The target is a DUF2470 domain-containing protein from an unclassified Picosynechococcus.

Target sequence (residues cited without a prefix): MSEIITSAVSDRICNHMNKDHGDAVLLYAKHFGQCHRAEAAKMLSLDETGMALEVTDTTGTEAVRIPFPKTLANAKEAHTVLVEMMQAAQGNPT

Starting antibody Fv (heavy chain H: and light chain L:, each numbered sequentially): VH: EVQLVQSGAEVKKPGESLKISCKGSGYSSKDYSFGWVRQMPGKGLEWMGIIDPDFSTIRYSPSFQGQVTISADKSITTAYLQWSSLKASDTAMYYCARLDINWDGRSLHWGQGTLVTVSS VL: DIVMTQTPLSSPVTLGQPASISCRSSQSLLDEVGINNLYWLQQRPGQPPRLLIYDGSNRDSGVPDRFSGSGAGTDFTLKISRVEAEDVGVYYCMQDLQWPYTFGGGTKVEIK

Predicted starting complex, target first:
């Protein structure tokens, strides 16, 4: 059974994304957050409507909110949407 | 229902190459990481590596780094484990596993295993 | 690497009697969100591993309630309240707190 997106679920997903998929998090910041000069990004939290990123460039660090293209029902939908957004940012339509 | 079907048993000689496969099917087969686990005869289990084809990441356990190649073909939901030059010490049962530990709660599914025998 | 140490190595048990298996990790398996990243697996003779317990104490779907997991941090226990013939096999603990994921050495449960 897939979990609803509580703060604990959000922390688990963010920890995974930051540990294992940092390049994807940076792509979200650059492509969807319009942070074209970003050098690093960290996922701070997510809920059913979007994610909060911490984005770092040569001038400092700022928080950026990126909405999801749909409202998520659960953690399984978060995975699907995050993969789809990463693929869209890479220009890989398959 | 998640199913993992591995390629059949192999009998090989030292120095030969080999590529074995694990095909996933069912609801979540495209959305999860694939891993490979070795079990030497009469021994315990050890992770060899894990691949996430959705995010295009691969991790190897240190003792297997450079010893095998893990890959995936997302279009047919298949993961692979490959040796360029087999050794007798590679004789073992090889399991593939699907991990969905961080996304859709907790699931861990196992293939039926592929027995690889390497003898001169 | 996190070292997982299981005891006993072998657990011969009379049918209908309890069995208890210990797993100790070289560091705490408790993560930042308060979950113990510890699994128990069963491998029946000639079969692949099967998930029994996740997060230290949660039974996987279809696992009989005679199996229970307990413990936290570095010390975990799997208990079988009444061993049945089908419970023969090797039991492994596994951690997924950090890569590489690691298994305990296994505990063989057998009927005496």
């Amino acid at each position: 059974m897939s979990e609803i997106i509580t703060s604990a679920v959000s922390d688990r997903i963010c920890n995974h994304m930051n540990k294992d998929h940092g390049d994807a998090v940076l792509l979200y910041a650059k492509h969807f957050g319009q942070c074209h000069r970003a050098e690093a990004a960290k996922m701070l939290s997510l809920d059913e409507t979007g994610m909060a990123l911490e984005v770092t460039d040569t001038t400092g660090t700022e928080a950026v909110r990126i909405p999801f293209p749909k409202t998520l029902a659960n953690a399984k939908e978060a995975h699907t949407v995050l993969v789809e957004m990463m693929q869209a940012a890479q220009g890989n339509p398959t | 229902e998640v199913q993992l079907v591995q390629s059949g048993a192999e009998v090989k000689k030292p120095g030969e190459s080999l590529k074995i496969s694990c095909k996933g099917s069912g609801y979540s087969s495209k959305d999860y990481s694939f891993g490979w686990v070795r079990q030497m005869p009469g021994k315990g289990l050890e992770w060899m590596g894990i691949i996430d084809p959705d995010f295009s990441t691969i991790r190897y356990s240190p003792s297997f780094q450079g010893q095998v190649t893990i890959s995936a073909d997302k279009s047919i939901t298949t993961a692979y484990l490959q040796w360029s030059s087999l050794k007798a010490s590679d004789t073992a049962m090889y399991y593939c596993a699907r991990l969905d530990i961080n996304w859709d709660g907790r699931s861990l599914h196992w293939g039926q295993g592929t027995l690889v025998t390497v003898s001169s | 690497d996190i070292v997982m140490t299981q005891t006993p190595l072998s657990s011969p048990v009379t049918l209908g009697q309890p069995a208890s298996i210990s797993c100790r990790s070289s560091q705490s398996l408790l993560d930042e969100v308060g979950i113990n990243n510890l699994y128990w697996l069963q491998q029946r003779p000639g079969q692949p591993p099967r998930l029994l317990i996740y997060d230290g104490s949660n039974r996987d779907s279809g696992v009989p309630d005679r199996f229970s997991g307990s413990g936290a941090g570095t010390d975990f226990t799997l208990k079988i309240s009444r061993v049945e013939a089908e419970d023969v096999g090797v039991y492994y603990c596994m951690q997924d707190l950090q890569w590489p994921y690691t298994f305990g050495g296994g505990t063989k449960v057998e009927i005496k």

All structures and binding changes described here are computer predictions, not laboratory measurements.

## Round 1

Does H:F55→I, in CDR-H2, increase binding, decrease it or leave it unchanged?

Predicted binding decreases sharply. The phenylalanine nestles among the target's M17, H21, A24, V83 and M86, whereas the isoleucine variant cannot be placed reliably. This largely nonpolar patch seems to need a broad, flat ring. The starting design remains the incumbent, the best so far and the basis for the next swap.

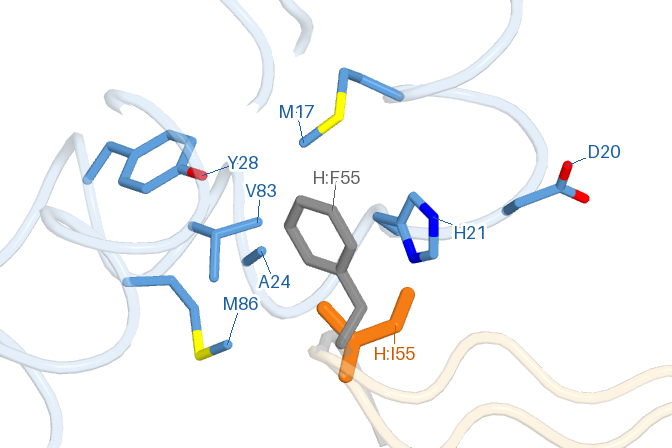
H:F55→I overlaid on the earlier pose, with the old side chain gray, the new one orange and target residues, including M17, H21 and V83, blue. The close-ups each come from a single predicted structure, whose polar contacts are dashed; the discussion ignores those that don't recur across predictions.

## Round 2

How should H:D54→I, also in CDR-H2, rank against the incumbent?

Below it, by prediction. The aspartate rests against target V83, and with isoleucine the binding arrangement becomes uncertain. A nonpolar neighbor evidently does not guarantee that a nonpolar replacement will fit.

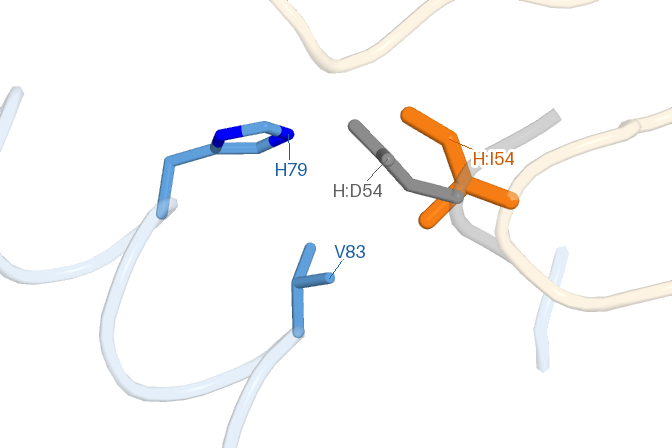
H:D54→I beside target H79 and V83.

## Round 3

Which direction does binding move with H:F55→V?

Steeply downward in the model. No dependable complex emerges, but valine is probably too short to span the patch from M17 to M86 that the ring covers.

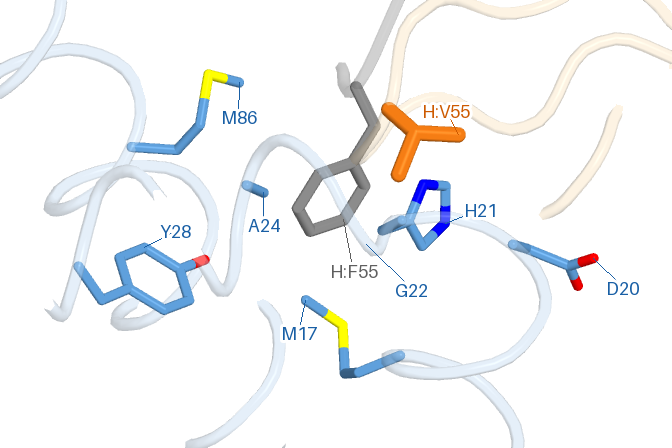
H:F55→V overlaid on the earlier pose, near target M17, H21 and M86.

## Round 4

Could H:D54→Q give the binder a tighter hold?

No, a looser hold is predicted. The variant's position is too uncertain to say what becomes of the V83 contact. Glutamine and isoleucine are both larger than aspartate and uncharged, so either compactness or charge may matter here.

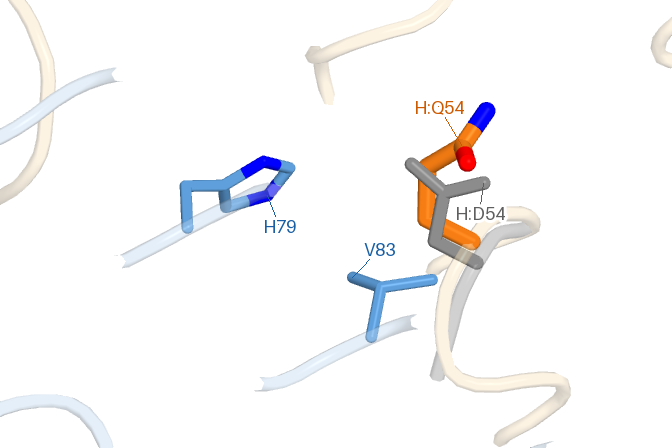
H:D54→Q beside target H79 and V83.

## Round 5

If H:N102→S is made in CDR-H3, does binding suffer?

No, it is expected to hold steady, and the incumbent stays. Asparagine lies against target H16 and hydrogen-bonds to it, while serine only grazes R12, I13 and H16. That hydrogen bond appears to contribute little overall.

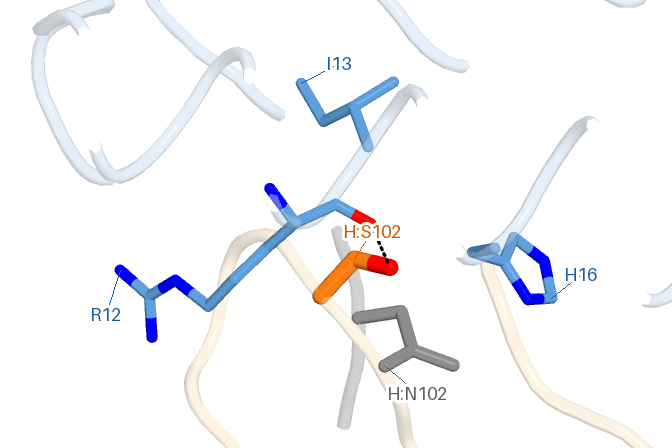
H:N102→S with target R12, I13 and H16.

## Round 6

For H:D52→L, in CDR-H2, what is the direction of any change in binding?

Downward: modelled binding deteriorates badly. The aspartate sits against target H21 and forms a hydrogen bond with it, and the leucine variant finds no convincing placement. Leucine's side chain cannot make that bond, a plausible reason for the drop.

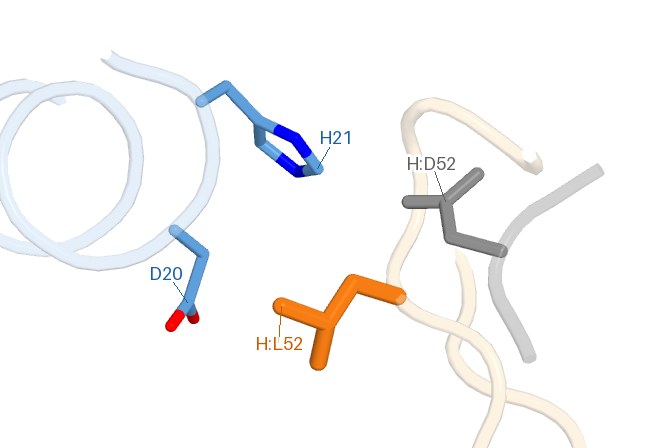
H:D52→L overlaid on the earlier pose, near target D20 and H21.

## Round 7

Is binding increased, decreased or unchanged by H:K30→T, in CDR-H1?

It is predicted to increase, and this variant becomes the incumbent. Neither lysine nor threonine touches the target consistently, so the contacts do not explain the gain.

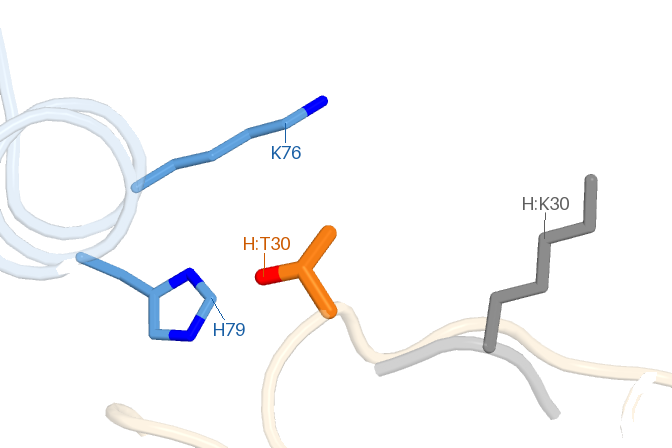
H:K30→T near target K76 and H79, with the old binder overlaid on the new pose.

## Round 8

Where does H:F55→M rank against the incumbent?

Far below it in predicted binding. The ring's seat among M17, H21 and V83 gives way to an unsettled complex. Methionine is long and nonpolar, but its flexible chain is presumably a poor substitute for a rigid aromatic face.

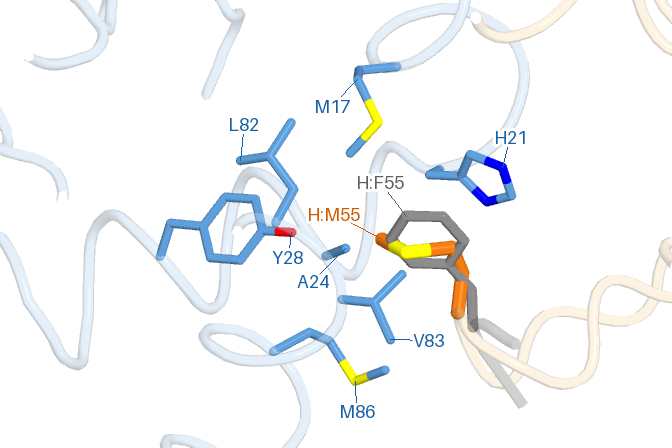
H:F55→M among target M17, H21, V83 and M86.

## Round 9

Which way does binding move with H:R59→F, in CDR-H2?

Nowhere: the prediction stays about flat, and the swap is not kept. Arginine's salt bridge to target D20 becomes a simple packing contact, and H:W103 loses a backbone hydrogen bond to R12. The bridge seems dispensable, or else the ring compensates for it.

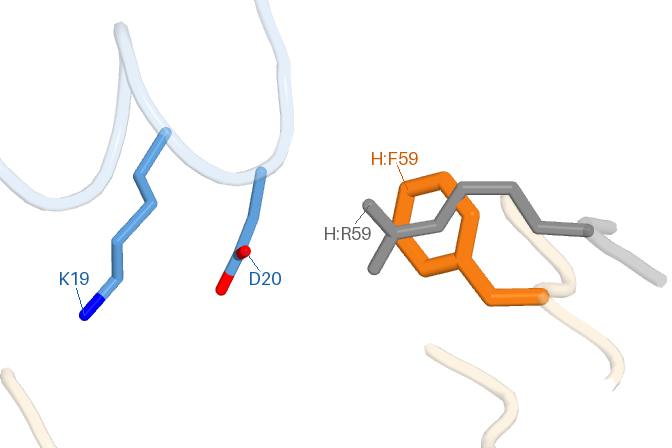
H:R59→F beside target K19 and D20.

## Round 10

Could H:D31→F in CDR-H1, H:R59→S in CDR-H2, and L:D96→N and L:L97→E in CDR-L3 together tighten the hold?

Yes, the computed hold is tighter, and all four swaps enter the incumbent. H:D31 hydrogen-bonds to target H16 and leans on H79, whereas phenylalanine spreads across I13, H16, H79 and L82, probably burying more nonpolar surface. H:S59 gives up the D20 salt bridge.

On the light chain, the salt bridge to target K19 passes from L:D96 to L:E97, where leucine made only glancing contact. L:N96 keeps the backbone hydrogen bond to K19. Elsewhere, H:T57 meets H21 and H:F55 leaves A24. This round alone cannot assign the credit to any one swap.

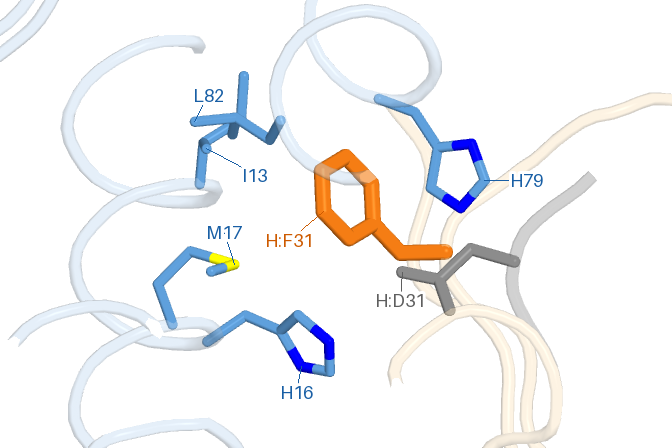
H:D31→F with target I13, H16, M17, H79 and L82.

## Round 11

Would binding suffer with H:F55→L?

Yes, severely, according to the model. Leucine still reaches M17, H21 and V83 but loses L82. Such a large fall despite similar neighbors suggests again that the ring's shape matters, beyond its being hydrophobic.

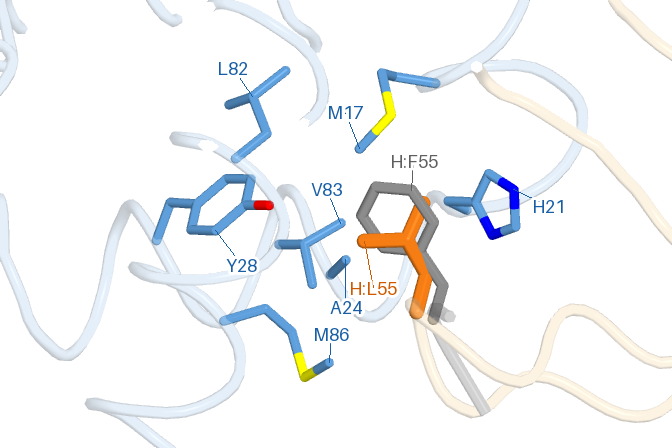
H:F55→L among target M17, H21, L82 and V83.

## Round 12

For L:N37→W, in CDR-L1, which way does binding shift, if at all?

Downward: predicted binding deteriorates greatly. Asparagine just brushes target K19, and with tryptophan no trustworthy arrangement is found. There may be no room for so bulky a side chain.

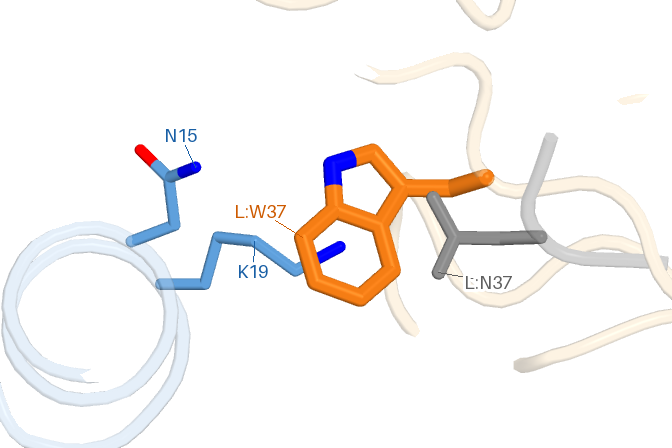
L:N37→W near target N15 and K19.

## Round 13

Does H:I101→D, in CDR-H3, raise binding, lower it or leave it unchanged?

It raises predicted binding and joins the incumbent. Aspartate keeps isoleucine's contact with target H16 and adds a hydrogen bond to it. Meanwhile L:D31 gains a salt bridge to K19, L:N96 loses its backbone bond there, and H:T57 leaves H21. The new polar pairings apparently outweigh these losses and the closeness of H:D101 to the target's negative D20.

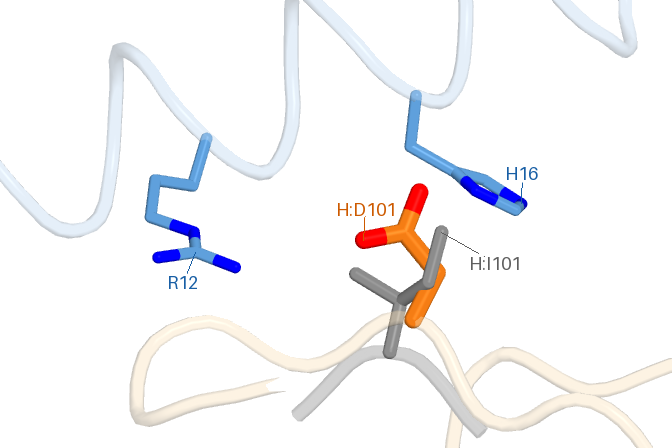
H:I101→D with target R12 and H16.

## Round 14

How does H:F31→D rank against the incumbent?

Far below it, as modelled. The restored aspartate hydrogen-bonds to H16 and touches H79 but lacks the ring's contacts with I13 and M17. H:W103 shifts from V9 and A75 toward H16, M17 and A78. This lone reversal supports a major role for H:F31, probably as a cover for nonpolar surface.

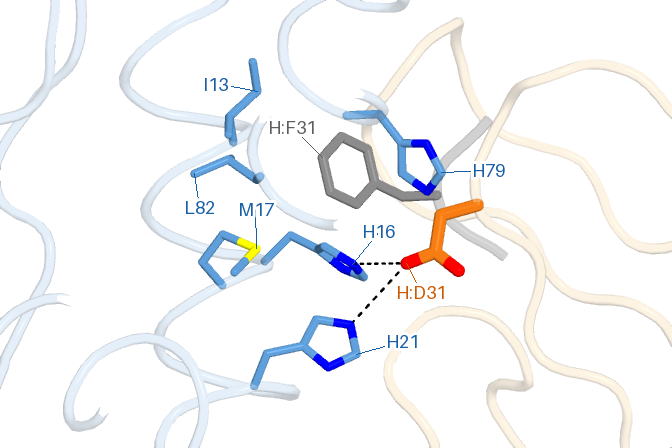
H:F31→D with target I13, H16, M17 and H79.

## Round 15

Which direction does binding take with H:F31→Y, H:D54→S, H:D101→T and H:G105→Q, spread over the heavy-chain loops?

Sharply downward in the prediction. Tyrosine lies against K76 and H79, away from I13, H16 and M17, perhaps because its hydroxyl fits poorly there. H:S54 keeps V83 but loses the incumbent's hydrogen bond to H79, and H:T101 loses the one to H16. H:Q105 makes no lasting contact where glycine skimmed R12. The bridge from L:D31 to K19 also disappears, and no single swap can be blamed.

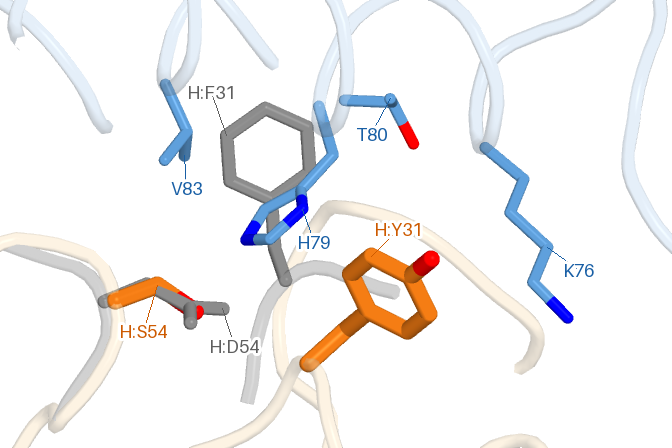
H:F31→Y and H:D54→S near target K76, H79 and V83, with the old binder overlaid on the new pose.

## Round 16

Could H:D52→H and H:R106→Q, in CDR-H2 and CDR-H3, with L:D31→R and L:I35→V in CDR-L1, give a tighter hold?

No, the modelled hold is looser. Histidine touches D20 and H21 without aspartate's hydrogen bond. L:R31 lies along N15 and K19 but forfeits the hydrogen bond and salt bridge to them, and L:V35 scarcely reaches R12, which isoleucine pressed against.

H:Q106 does remove a positive charge near R12, and new bridges link H:D101 to K19 and L:D55 to R12. The losses seem to prevail, though the swaps' effects cannot be separated.

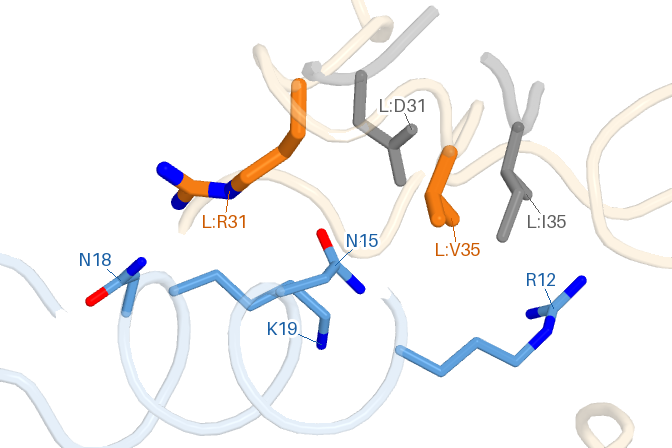
L:D31→R and L:I35→V with target R12, N15, N18 and K19.

## Round 17

If H:S29→N, H:F31→V, H:D52→E and H:F55→R are made across CDR-H1 and CDR-H2, does binding suffer?

Yes, it is predicted to suffer heavily, and no credible complex forms. H:S29 only skirts K76, but the other swaps remove both rings around M17 and lengthen the acid that bonds to H21. Losing H:F55 could be enough, judging by earlier rounds, although nothing is isolated here.

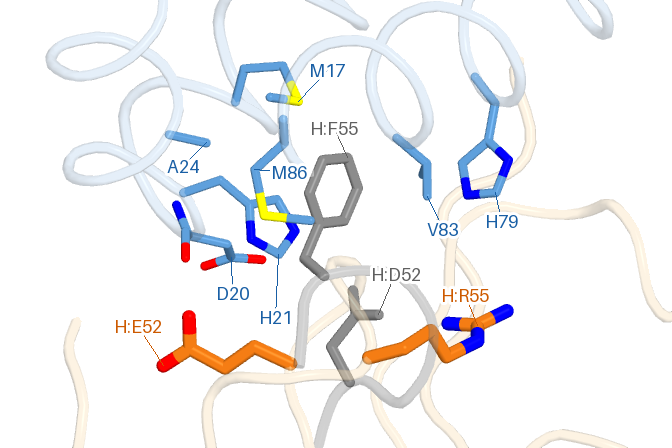
H:F55→R and H:D52→E overlaid on the earlier pose, near target M17, D20, H21 and V83.

## Round 18

For L:N96→D, what is the direction of any change in binding?

No clear change is predicted, and the incumbent stays. Both residues make only faint contact with K19. With L:D31 and L:E97 already paired to that lysine, another acid may be redundant.

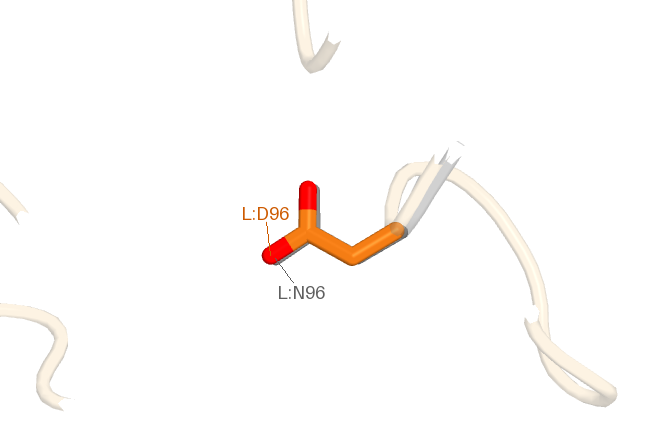
L:N96→D, with no target residue close enough to draw.

## The overall best

The incumbent from round 13 ranks highest, far above the start in predicted binding. It carries H:K30→T, H:D31→F, H:R59→S, H:I101→D, L:D96→N and L:L97→E.

Its sequence: VH: EVQLVQSGAEVKKPGESLKISCKGSGYSSTFYSFGWVRQMPGKGLEWMGIIDPDFSTISYSPSFQGQVTISADKSITTAYLQWSSLKASDTAMYYCARLDDNWDGRSLHWGQGTLVTVSS VL: DIVMTQTPLSSPVTLGQPASISCRSSQSLLDEVGINNLYWLQQRPGQPPRLLIYDGSNRDSGVPDRFSGSGAGTDFTLKISRVEAEDVGVYYCMQNEQWPYTFGGGTKVEIK

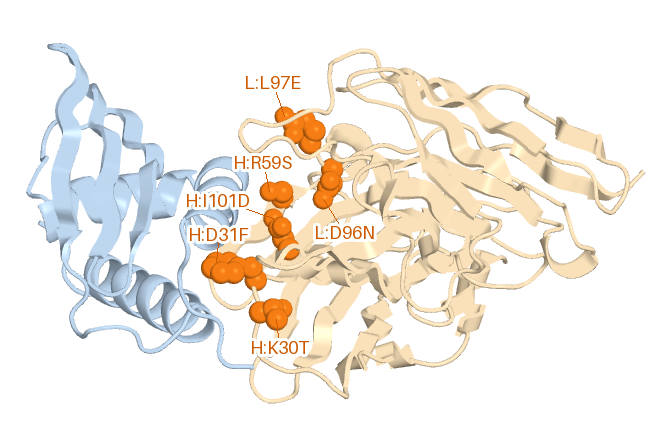
The whole final complex, with the target pale blue, the binder pale orange and side chains that differ from the start as orange spheres.

## What does this target want from a binder?

The predictions favor two phenylalanines against the target's helices: H:F55 on the patch around M17, V83 and M86, and H:F31 across I13, H16, M17 and H79. H:W103 adds packing nearby, though no swap tests it.

They also favor aspartates that hydrogen-bond to the target's histidines: H:D52 with H21, H:D54 with H79 and H:D101 with H16. The acids L:D31 and L:E97 pair with K19, but their support comes only from combined swaps. Threonine is preferred to lysine at H:30 for no visible reason, while H:59, H:102 and L:96 tolerate the single swaps tried.

The predictions argue against aliphatic substitutes at H:55, aspartate at H:31, leucine at H:52, larger neutral residues at H:54 and a side chain as bulky as tryptophan at L:37.